# Shaping a nanobody against an F-box/LRR-repeat protein

Our target is an F-box/LRR-repeat protein from Stephania cephalantha.

Target sequence: MSCLRSINLSRSRFLSHTGLSNLVVNCQYLVEIDLSGVTKLTDLGALAISKASNLEKLWLAVCRLITDVGIGYIADGCRKLKLIDLRWCLGVGDLGVGLIAVKCEEIRSLYLSYVNVSLIFAQTLSLSC

Starting nanobody, numbered sequentially along the chain: QVKLQESGGGLVQPGGSLRLSCASSVPVSSLFSTGWYRQAPGKQRELVAGIHYGGDTKYADSVKGRFTISRDDAKNTVFLQMNSLTTEDTAVYYCNAVKDKDRGHTEYWGQGTQVTVSS

In silico complex, binder last:
């Protein structure tokens, strides 16, 4: 487990934030985590993910209970992030996306389909890239 | 390759209804999401409605309450029921699908069907 660099937990029904926290703490070399479709994942789960300081790729598609607060945690802790998938994160908007764009300086791929961002913000983000 | 074919467009009076259909060459259940976009002359293409593999939907504010997206897995078809149409709904309507359930960014578009709302 301590050598683990990539884990796919997509569509897991019984993943707790405590279990996720233990995973991240014990697997300090994690580079990739796929949590797409983990629909019960909350901002507490996002806080657990934020401790993965080597994380480069994070998939959170359809994690509708995560808000801008949870995205803020991830942006603060996951500074090496190069890819984040937020498709269908219906609780995320301009603030959360902005925090990723500002704090994750290595970001190269940002998937925002069906995220609640304003048109003006989307145009501003496009010009900054 | 996913091929999408729209149908059901046409001319309708204000207050009328239309039902758009989008037939898919692959099982709709295998797609990450499907949706409807529209583009009026001189404007950018905008989201109208979407539905993902888990059944959640999202609507543009301008159509919420009047339009309903649904899908029929047995017919491999996504529908857009459009009620209480106004002239502001006049546009070419495009079906969109995203196939990539895992990680990439792969979108497919239909050719579009014209919807014209006029007296």
């Amino acid at each position: 487990m301590s050598c683990l660099r990539s884990i796919n937990l997509s569509r897991s029904r019984f993943l707790s934030h405590t279990g996720l926290s233990n995973l991240v703490v014990n697997c300090q070399y994690l580079v990739e985590i796929d949590l797409s479709g983990v629909t019960k994942l909350t901002d507490l789960g996002a806080l657990a993910i934020s401790k993965a300081s080597n994380l480069e790729k994070l998939w959170l598609a359809v994690c509708r209970l995560i808000t801008d607060v949870g995205i803020g945690y991830i942006a603060d802790g996951c500074r090496k992030l190069k890819l984040i998938d937020l498709r269908w994160c219906l609780g995320v908007g301009d603030l959360g996306v902005g925090l990723i764009a500002v704090k994750c300086e290595e970001i190269r791929s940002l998937y925002l389909s069906y995220v609640n961002v304003s048109l003006i913000f989307a145009q501003t983000l496009s010009l900054s890239c | 390759q996913v091929k999408l074919q729209e149908s059901g467009g046409g001319l309708v009076q204000p207050g009328g209804s239309l039902r758009l259909s989008c037939a898919s060459s692959v099982p709709v259940s295998s797609l990450f999401s499907t949706g409807w976009y529209r583009q009026a002359p001189g404007k950018q293409r905008e989201l109208v409605a979407g539905i993902h593999y888990g059944g959640d939907t999202k609507y543009a504010d301008s159509v919420k309450g009047r339009f309903t997206i649904s899908r029929d897995d047995a017919k491999n078809t996504v529908f857009l029921q459009m009620n209480s149409l106004t002239t502001e709904d006049t546009a070419v309507y495009y079906c969109n699908a995203v196939k990539d359930k895992d990680r990439g960014h792969t979108e497919y578009w239909g050719q579009g069907t014209q919807v014209t709302v006029s007296s």

Every structure and every effect on binding here comes from computation, not experiment.

## CDR3 and the charged and aromatic contacts

We begin with D100S and G104L, and the binder likely ranks alongside its parent, the best design so far. In CDR3, Asp100 and Gly104 only graze the target's Arg87, and neither replacement finds a lasting partner. Little is lost or gained, and we keep the parent.

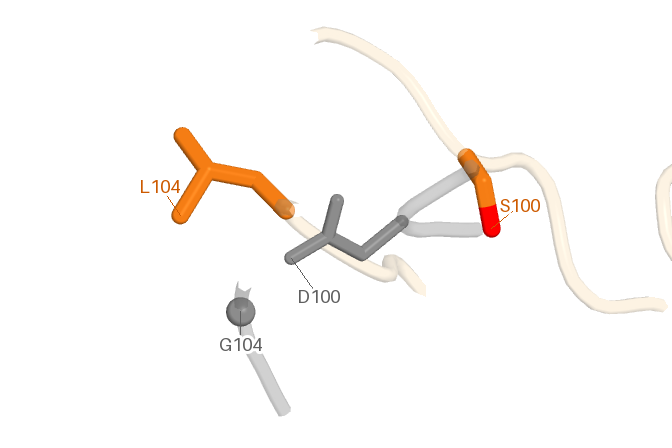
D100S and G104L, with no target residue near enough to draw; in the close-ups, old side chains are gray, new ones orange and target residues blue. Throughout, dashed lines are the polar contacts of just the one model drawn; only those that persist from model to model count as bonds in the text.

Predicted binding, given D56N and K58R in CDR2, drops sharply. The parent's Asp56 forms a salt bridge with the target's Arg64, while Lys58 lies against the target's Trp88 and Tyr114 and hydrogen-bonds to its Asn116. The variant cannot be placed reliably. Losing the negative charge could be responsible, as could fitting arginine's broad tip where lysine sat.

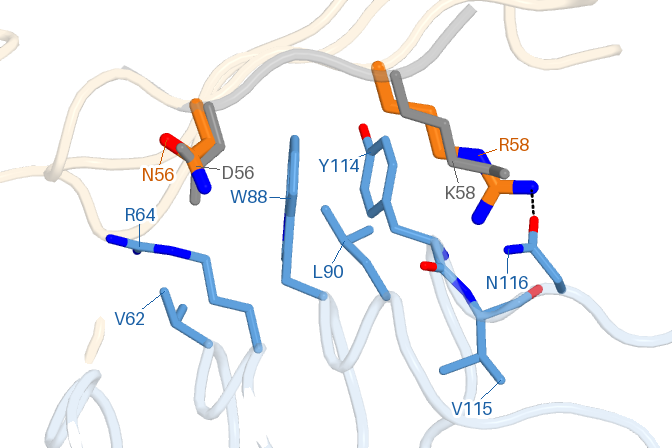
D56N and K58R near the target's Arg64, Trp88, Tyr114 and Asn116.

Following Y53G and R103K, the binder is expected to bind far more weakly, and its position becomes uncertain. Tyr53 in CDR2 rests on the target's Arg11 and Val62, which glycine has no side chain to cover. Arg103 in CDR3 pairs with the target's Glu32 and Asp34 and leans on its Trp59. Lysine keeps the charge but lacks the flat group that can span both acids. Either loss might matter.

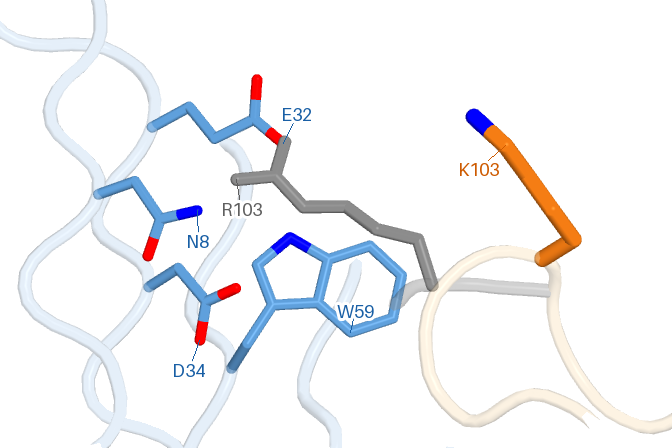
R103K near the target's Glu32, Asp34 and Trp59.

With F32Y alone, the binder likely ranks far below the parent. Phe32 in CDR1 nestles among the target's Ala61, Val62, Arg87 and Trp88. Tyrosine adds just a hydroxyl, yet no dependable complex emerges. Perhaps this site has neither room nor a partner for a polar tip.

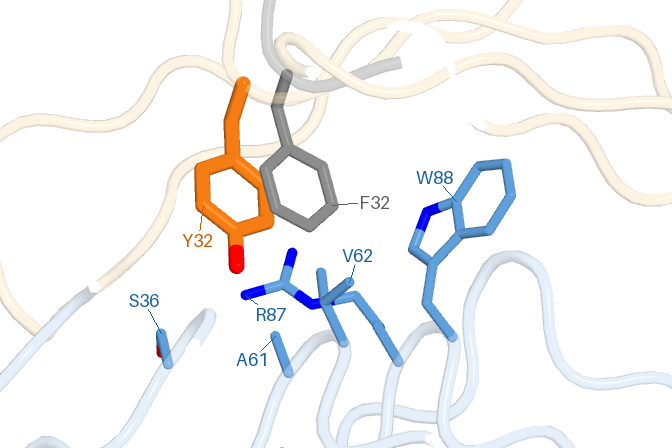
F32Y among the target's Ala61, Val62, Arg87 and Trp88.

Modelled binding, given D102G and R103Y, falls steeply, again without a trustworthy arrangement. The binder's Asp102 has no regular partner, so suspicion falls on position 103, where tyrosine cannot form salt bridges with the target's Glu32 and Asp34. Still, glycine may also loosen the loop.

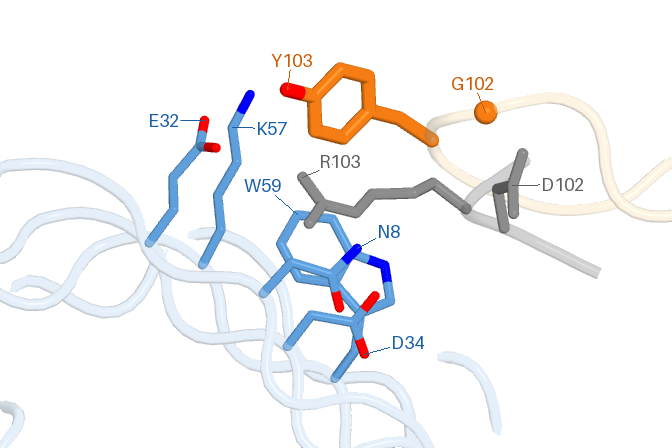
D102G and R103Y, laid onto the parent's pose, near the target's Glu32, Asp34 and Trp59.

After F32S and D100S, we expect much weaker binding, and the placement is doubtful. D100S was tolerated in our first step, which points toward F32S. Serine is probably too small and polar to replace a ring against the target's Val62 and Trp88. Our parent is still the starting design.

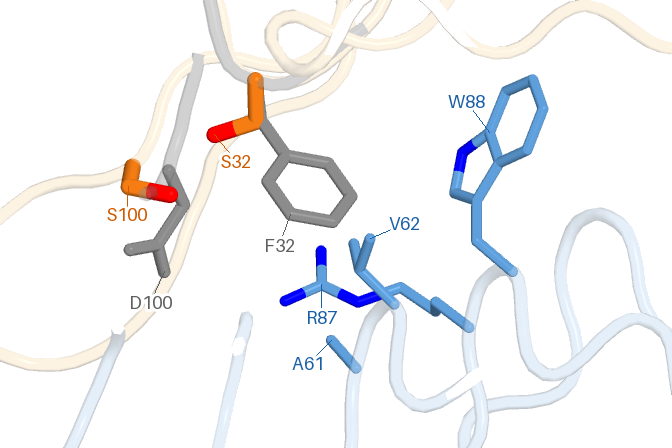
F32S and D100S, laid onto the parent's pose, near the target's Ala61, Val62, Arg87 and Trp88.

## CDR1 and CDR2 around the target's Trp88

With H52N and E107M, the binder likely ranks above the parent. In CDR2, His52 touches the target's Val62 and Trp88; the smaller Asn52 keeps only Trp88, while the binder's Asp56 gains contact with the target's Leu90. In CDR3, Glu107 skims the target's Ser113, and Met107 has no stable partner. A smaller residue at 52 may let CDR2 settle, but we cannot separate the mutations. Both go into the new parent.

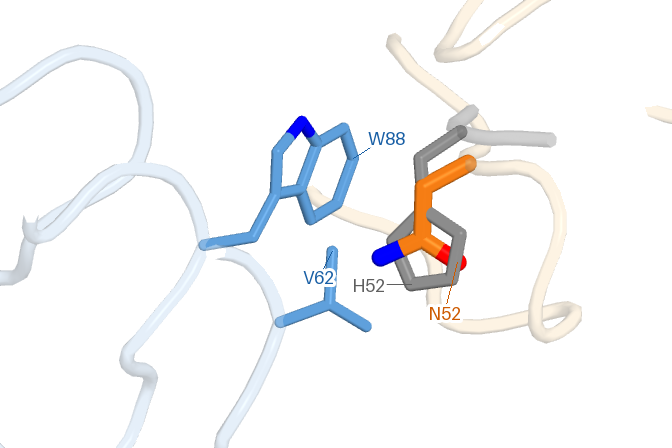
H52N beside the target's Val62 and Trp88.

Computed binding, given Y53G and G104A, drops heavily, and the binder has no convincing placement. In this parent, Tyr53 also hydrogen-bonds to the backbone of the target's Gly37, besides covering its Arg11 and Val62. Gly104 hardly reaches the target, and leucine was tolerated there earlier, so the missing tyrosine is the likelier cause.

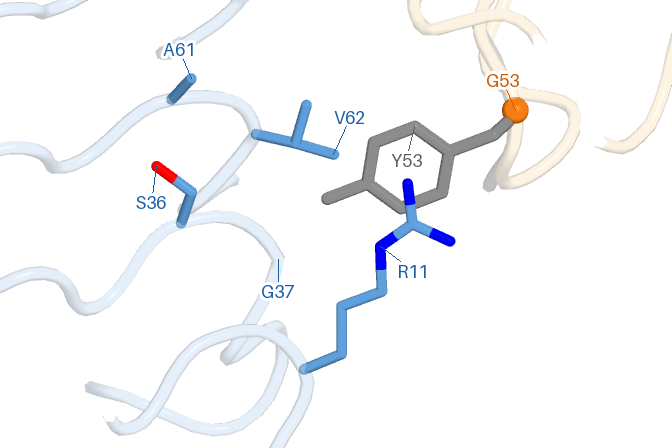
Y53G, laid onto the parent's pose, near the target's Arg11, Gly37 and Val62.

Following S33D, the binder is predicted to bind more strongly. Ser33 in CDR1 already sits against the target's Trp88. Aspartate keeps that contact and adds a hydrogen bond, plausibly by accepting one from the indole NH. This mutation comes alone, so we can give it the credit, and we carry it forward.

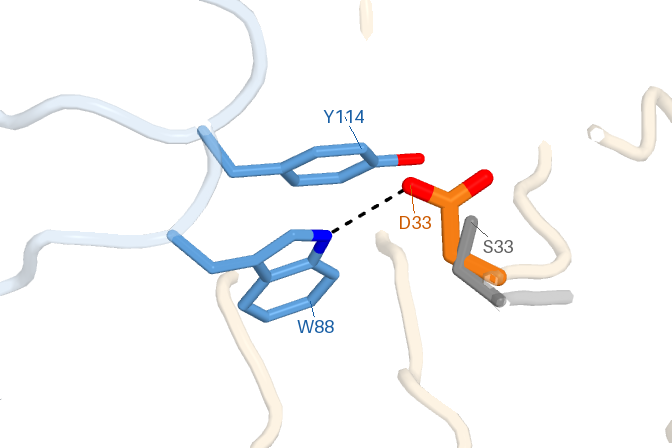
S33D near the target's Trp88 and Tyr114.

With G50Y and I51M in CDR2, the binder likely ranks far below the parent. Gly50 only brushes the target's Trp88 and Tyr114, whereas tyrosine presses against both. Position 51 remains marginal to Trp88. The binder's Asn52 also gains the target's Val62, and Tyr53 bonds to the target's Gly37 backbone, a bond that comes and goes between models. These added contacts do not explain the decline; crowding at 50 might.

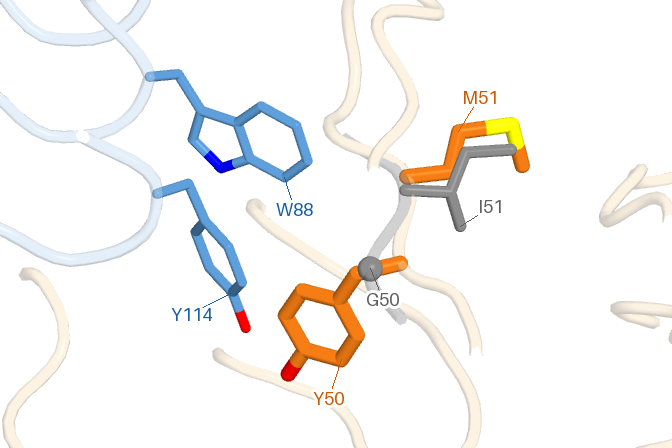
G50Y and I51M near the target's Trp88 and Tyr114.

## The loops facing the target's Ser36 to Thr39

Predicted binding, given D102N, stays about level. Unlike the unpartnered aspartate, Asn102 meets the target's Ser36, and its backbone hydrogen-bonds to the target's Arg87. The binder's Asp56 nestles closer against the target's Arg64, but Asp100 loses a salt bridge it has in this parent, to the target's Arg11. These changes may cancel, and the parent stays.

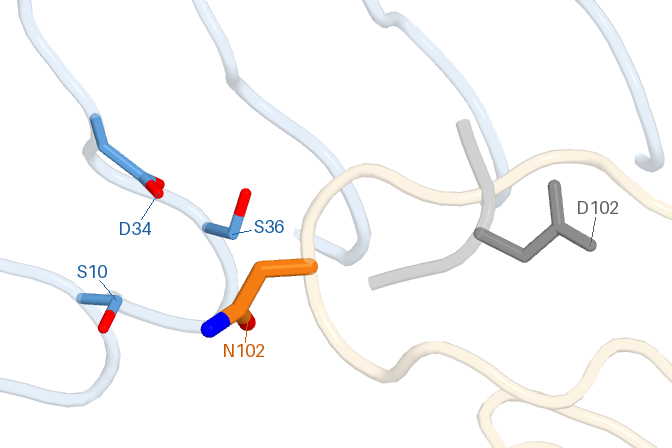
D102N near the target's Ser10, Asp34 and Ser36, with the parent laid onto the new pose.

Following G54A and G104I, we expect stronger binding. In CDR2, Gly54 grazes the target's Arg64, and alanine extends that light touch to its Thr39 and Val62. Position 104 has no persistent contact before or after. The binder's Asn52, Tyr53 and Asp56 gain contacts with the target's Val62, Gly37 backbone and Arg64, respectively, while Asp100 lets go of the target's Arg11.

We have seen those shifts without any benefit, so they are an incomplete explanation. Replacing glycines may stiffen the loops, though neither mutation is isolated. Both join the parent.

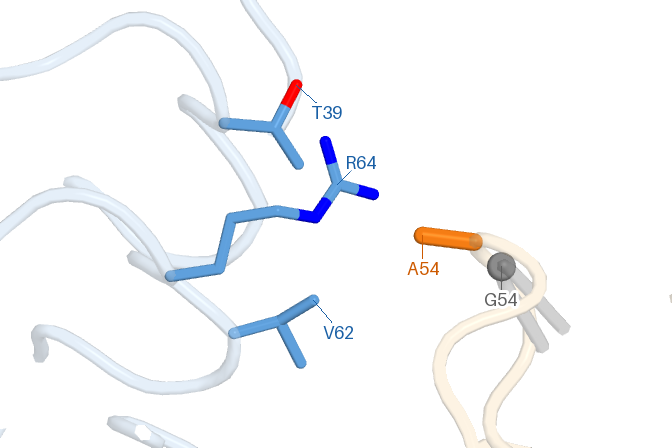
G54A near the target's Thr39, Val62 and Arg64.

With F32E and Y53Q, the binder likely ranks well below the parent. Glu32 retains only a glancing contact with the target's Arg87, and Gln53 holds nothing consistently. The binder's Asn52 and Asp56 also lose their packing against the target's Val62 and Arg64. Removing both rings seems to loosen the surrounding interface too.

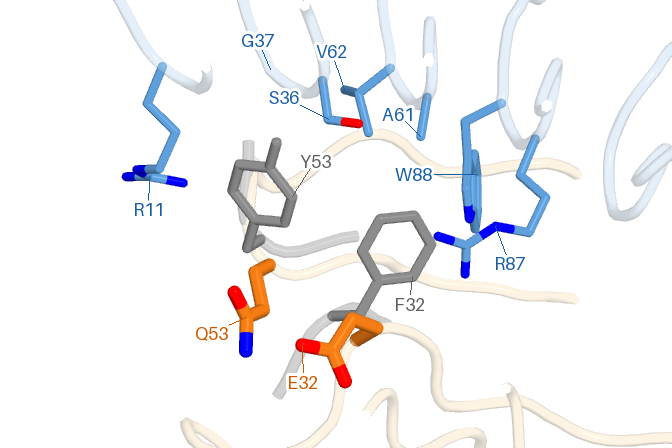
F32E and Y53Q near the target's Arg11, Gly37, Val62, Arg87 and Trp88.

## Binder positions 105 and 50

Modelled binding, given H105W, holds roughly steady. His105 in CDR3 lies against the target's Arg87 and Tyr111 and hydrogen-bonds to Arg87. Tryptophan gives up that bond but spreads onto the target's Trp59 and Asp85. Extra surface may offset the lost bond, and we retain histidine.

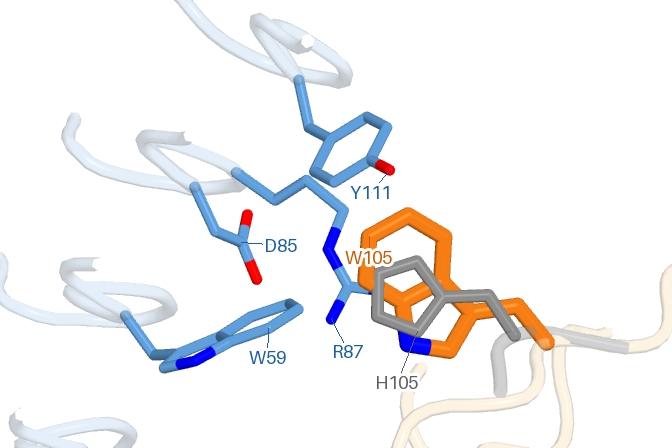
H105W among the target's Trp59, Asp85, Arg87 and Tyr111.

After N52F and H105F, the binder is predicted to bind much more weakly, and it docks differently. Phe52 leaves the target's Val62 and Trp88 for its Thr39 and Leu65. Phe105 moves from the target's Arg87 and Tyr111 to a patch including its Arg11, Val62 and Trp88. Since the larger tryptophan fits at 105, bulk at 52 is the likelier trouble, although this step cannot prove it.

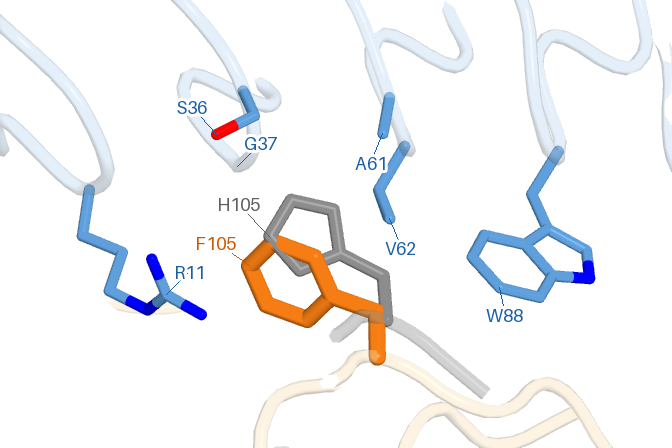
H105F near the target's Arg11, Ser36, Val62 and Trp88, with the parent laid onto the new pose.

With G50A and T57F in CDR2, the binder likely ranks beside the parent. Alanine firms up glycine's faint contact with the target's Trp88 and Tyr114, and the binder's framework Tyr37 gains a hydrogen bond to Tyr114. Thr57 skirts the target's Trp88 and Leu90; phenylalanine skirts only Trp88. A methyl group seems acceptable at 50, but the pair brings no clear gain and is left behind.

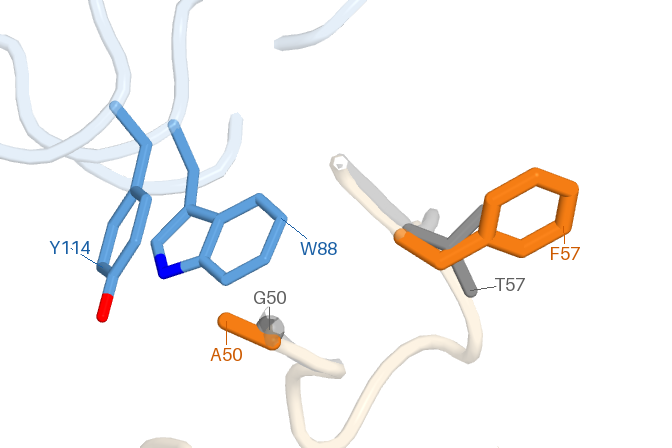
G50A and T57F near the target's Trp88 and Tyr114.

Computed binding, given T34N and H105Y, is essentially unchanged. Position 34 in CDR1 just reaches the target's Tyr114 with either side chain. Tyr105 preserves histidine's contacts with the target's Arg87 and Tyr111 and adds a hydrogen bond to its Asp85. That bond may merely repay the cost of shedding water. The parent stands.

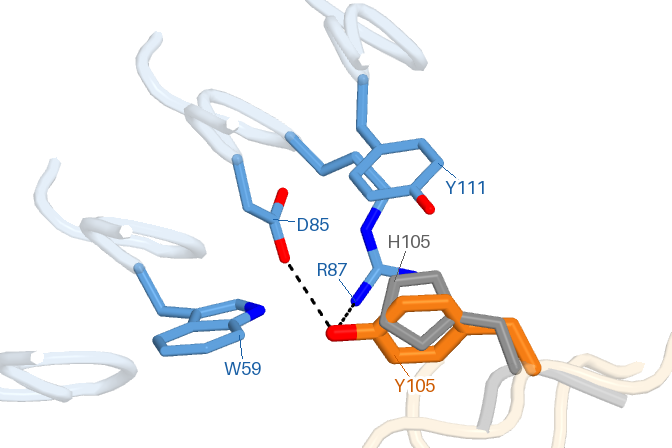
H105Y among the target's Trp59, Asp85, Arg87 and Tyr111.

Following G50H, we expect weaker binding. Histidine fills in against the target's Trp88 and Tyr114, and the binder's Tyr53 gains packing against the target's Gly37. But the binder's Asn52, Asp56 and Arg103 lose packing against the target's Val62, Arg64 and Asp34, respectively. Together with the tyrosine and alanine variants, this suggests that a ring at 50 wedges the surfaces apart.

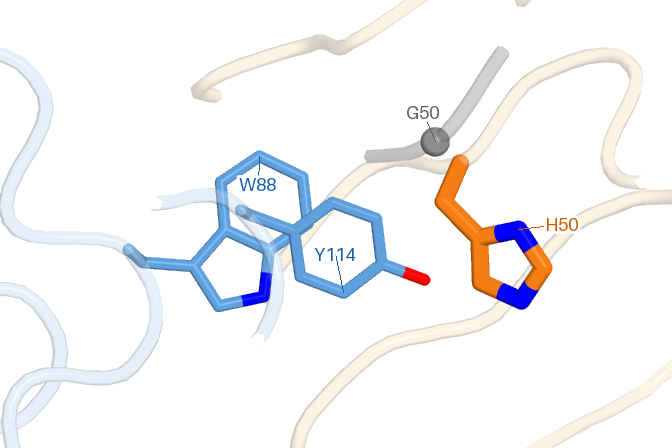
G50H beside the target's Trp88 and Tyr114.

## The whole interface

Our best design carries S33D, H52N, G54A, G104I and E107M. It is predicted to bind far better than the starting nanobody, with a confidently modelled interface.

Final sequence: QVKLQESGGGLVQPGGSLRLSCASSVPVSSLFDTGWYRQAPGKQRELVAGINYAGDTKYADSVKGRFTISRDDAKNTVFLQMNSLTTEDTAVYYCNAVKDKDRIHTMYWGQGTQVTVSS

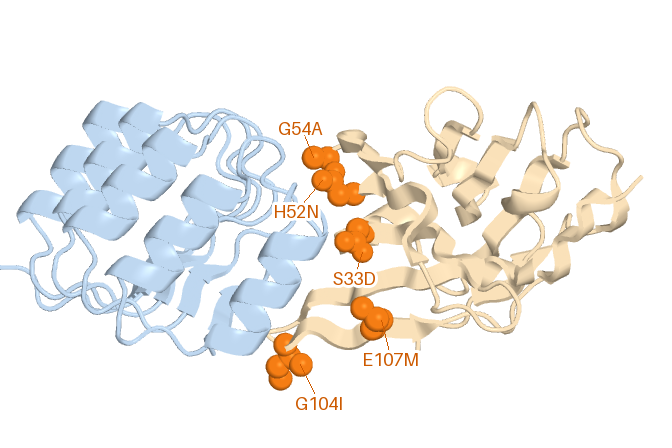
The final complex, with the target pale blue, the binder pale orange and the side chains that differ from the start as orange spheres.

So what does this target want? The predictions favor a binder gathered around the target's Val62 and Trp88: phenylalanine at binder position 32, a hydrogen-bonding aspartate at 33 and tyrosine at 53. Compact residues at 52 and 54 also appear to suit it, though asparagine and alanine each arrive with a second mutation.

Around that center, the models favor keeping the binder's charged partners, all tested only in paired mutations: Asp56 against the target's Arg64, Lys58 reaching its Asn116, and Arg103 against its Asp34 and Trp59. The binder's Asp100 ends up paired with the target's Arg87, and its untested framework Leu47 rests on the target's Tyr114. Binder position 105 accepts histidine, tryptophan or tyrosine.

The predictions argue against rings at binder position 50 and probably 52, against polar replacements for Phe32, even tyrosine, and against stripping away Tyr53. On this surface, an added contact seems worth having only if the existing ones stay in place.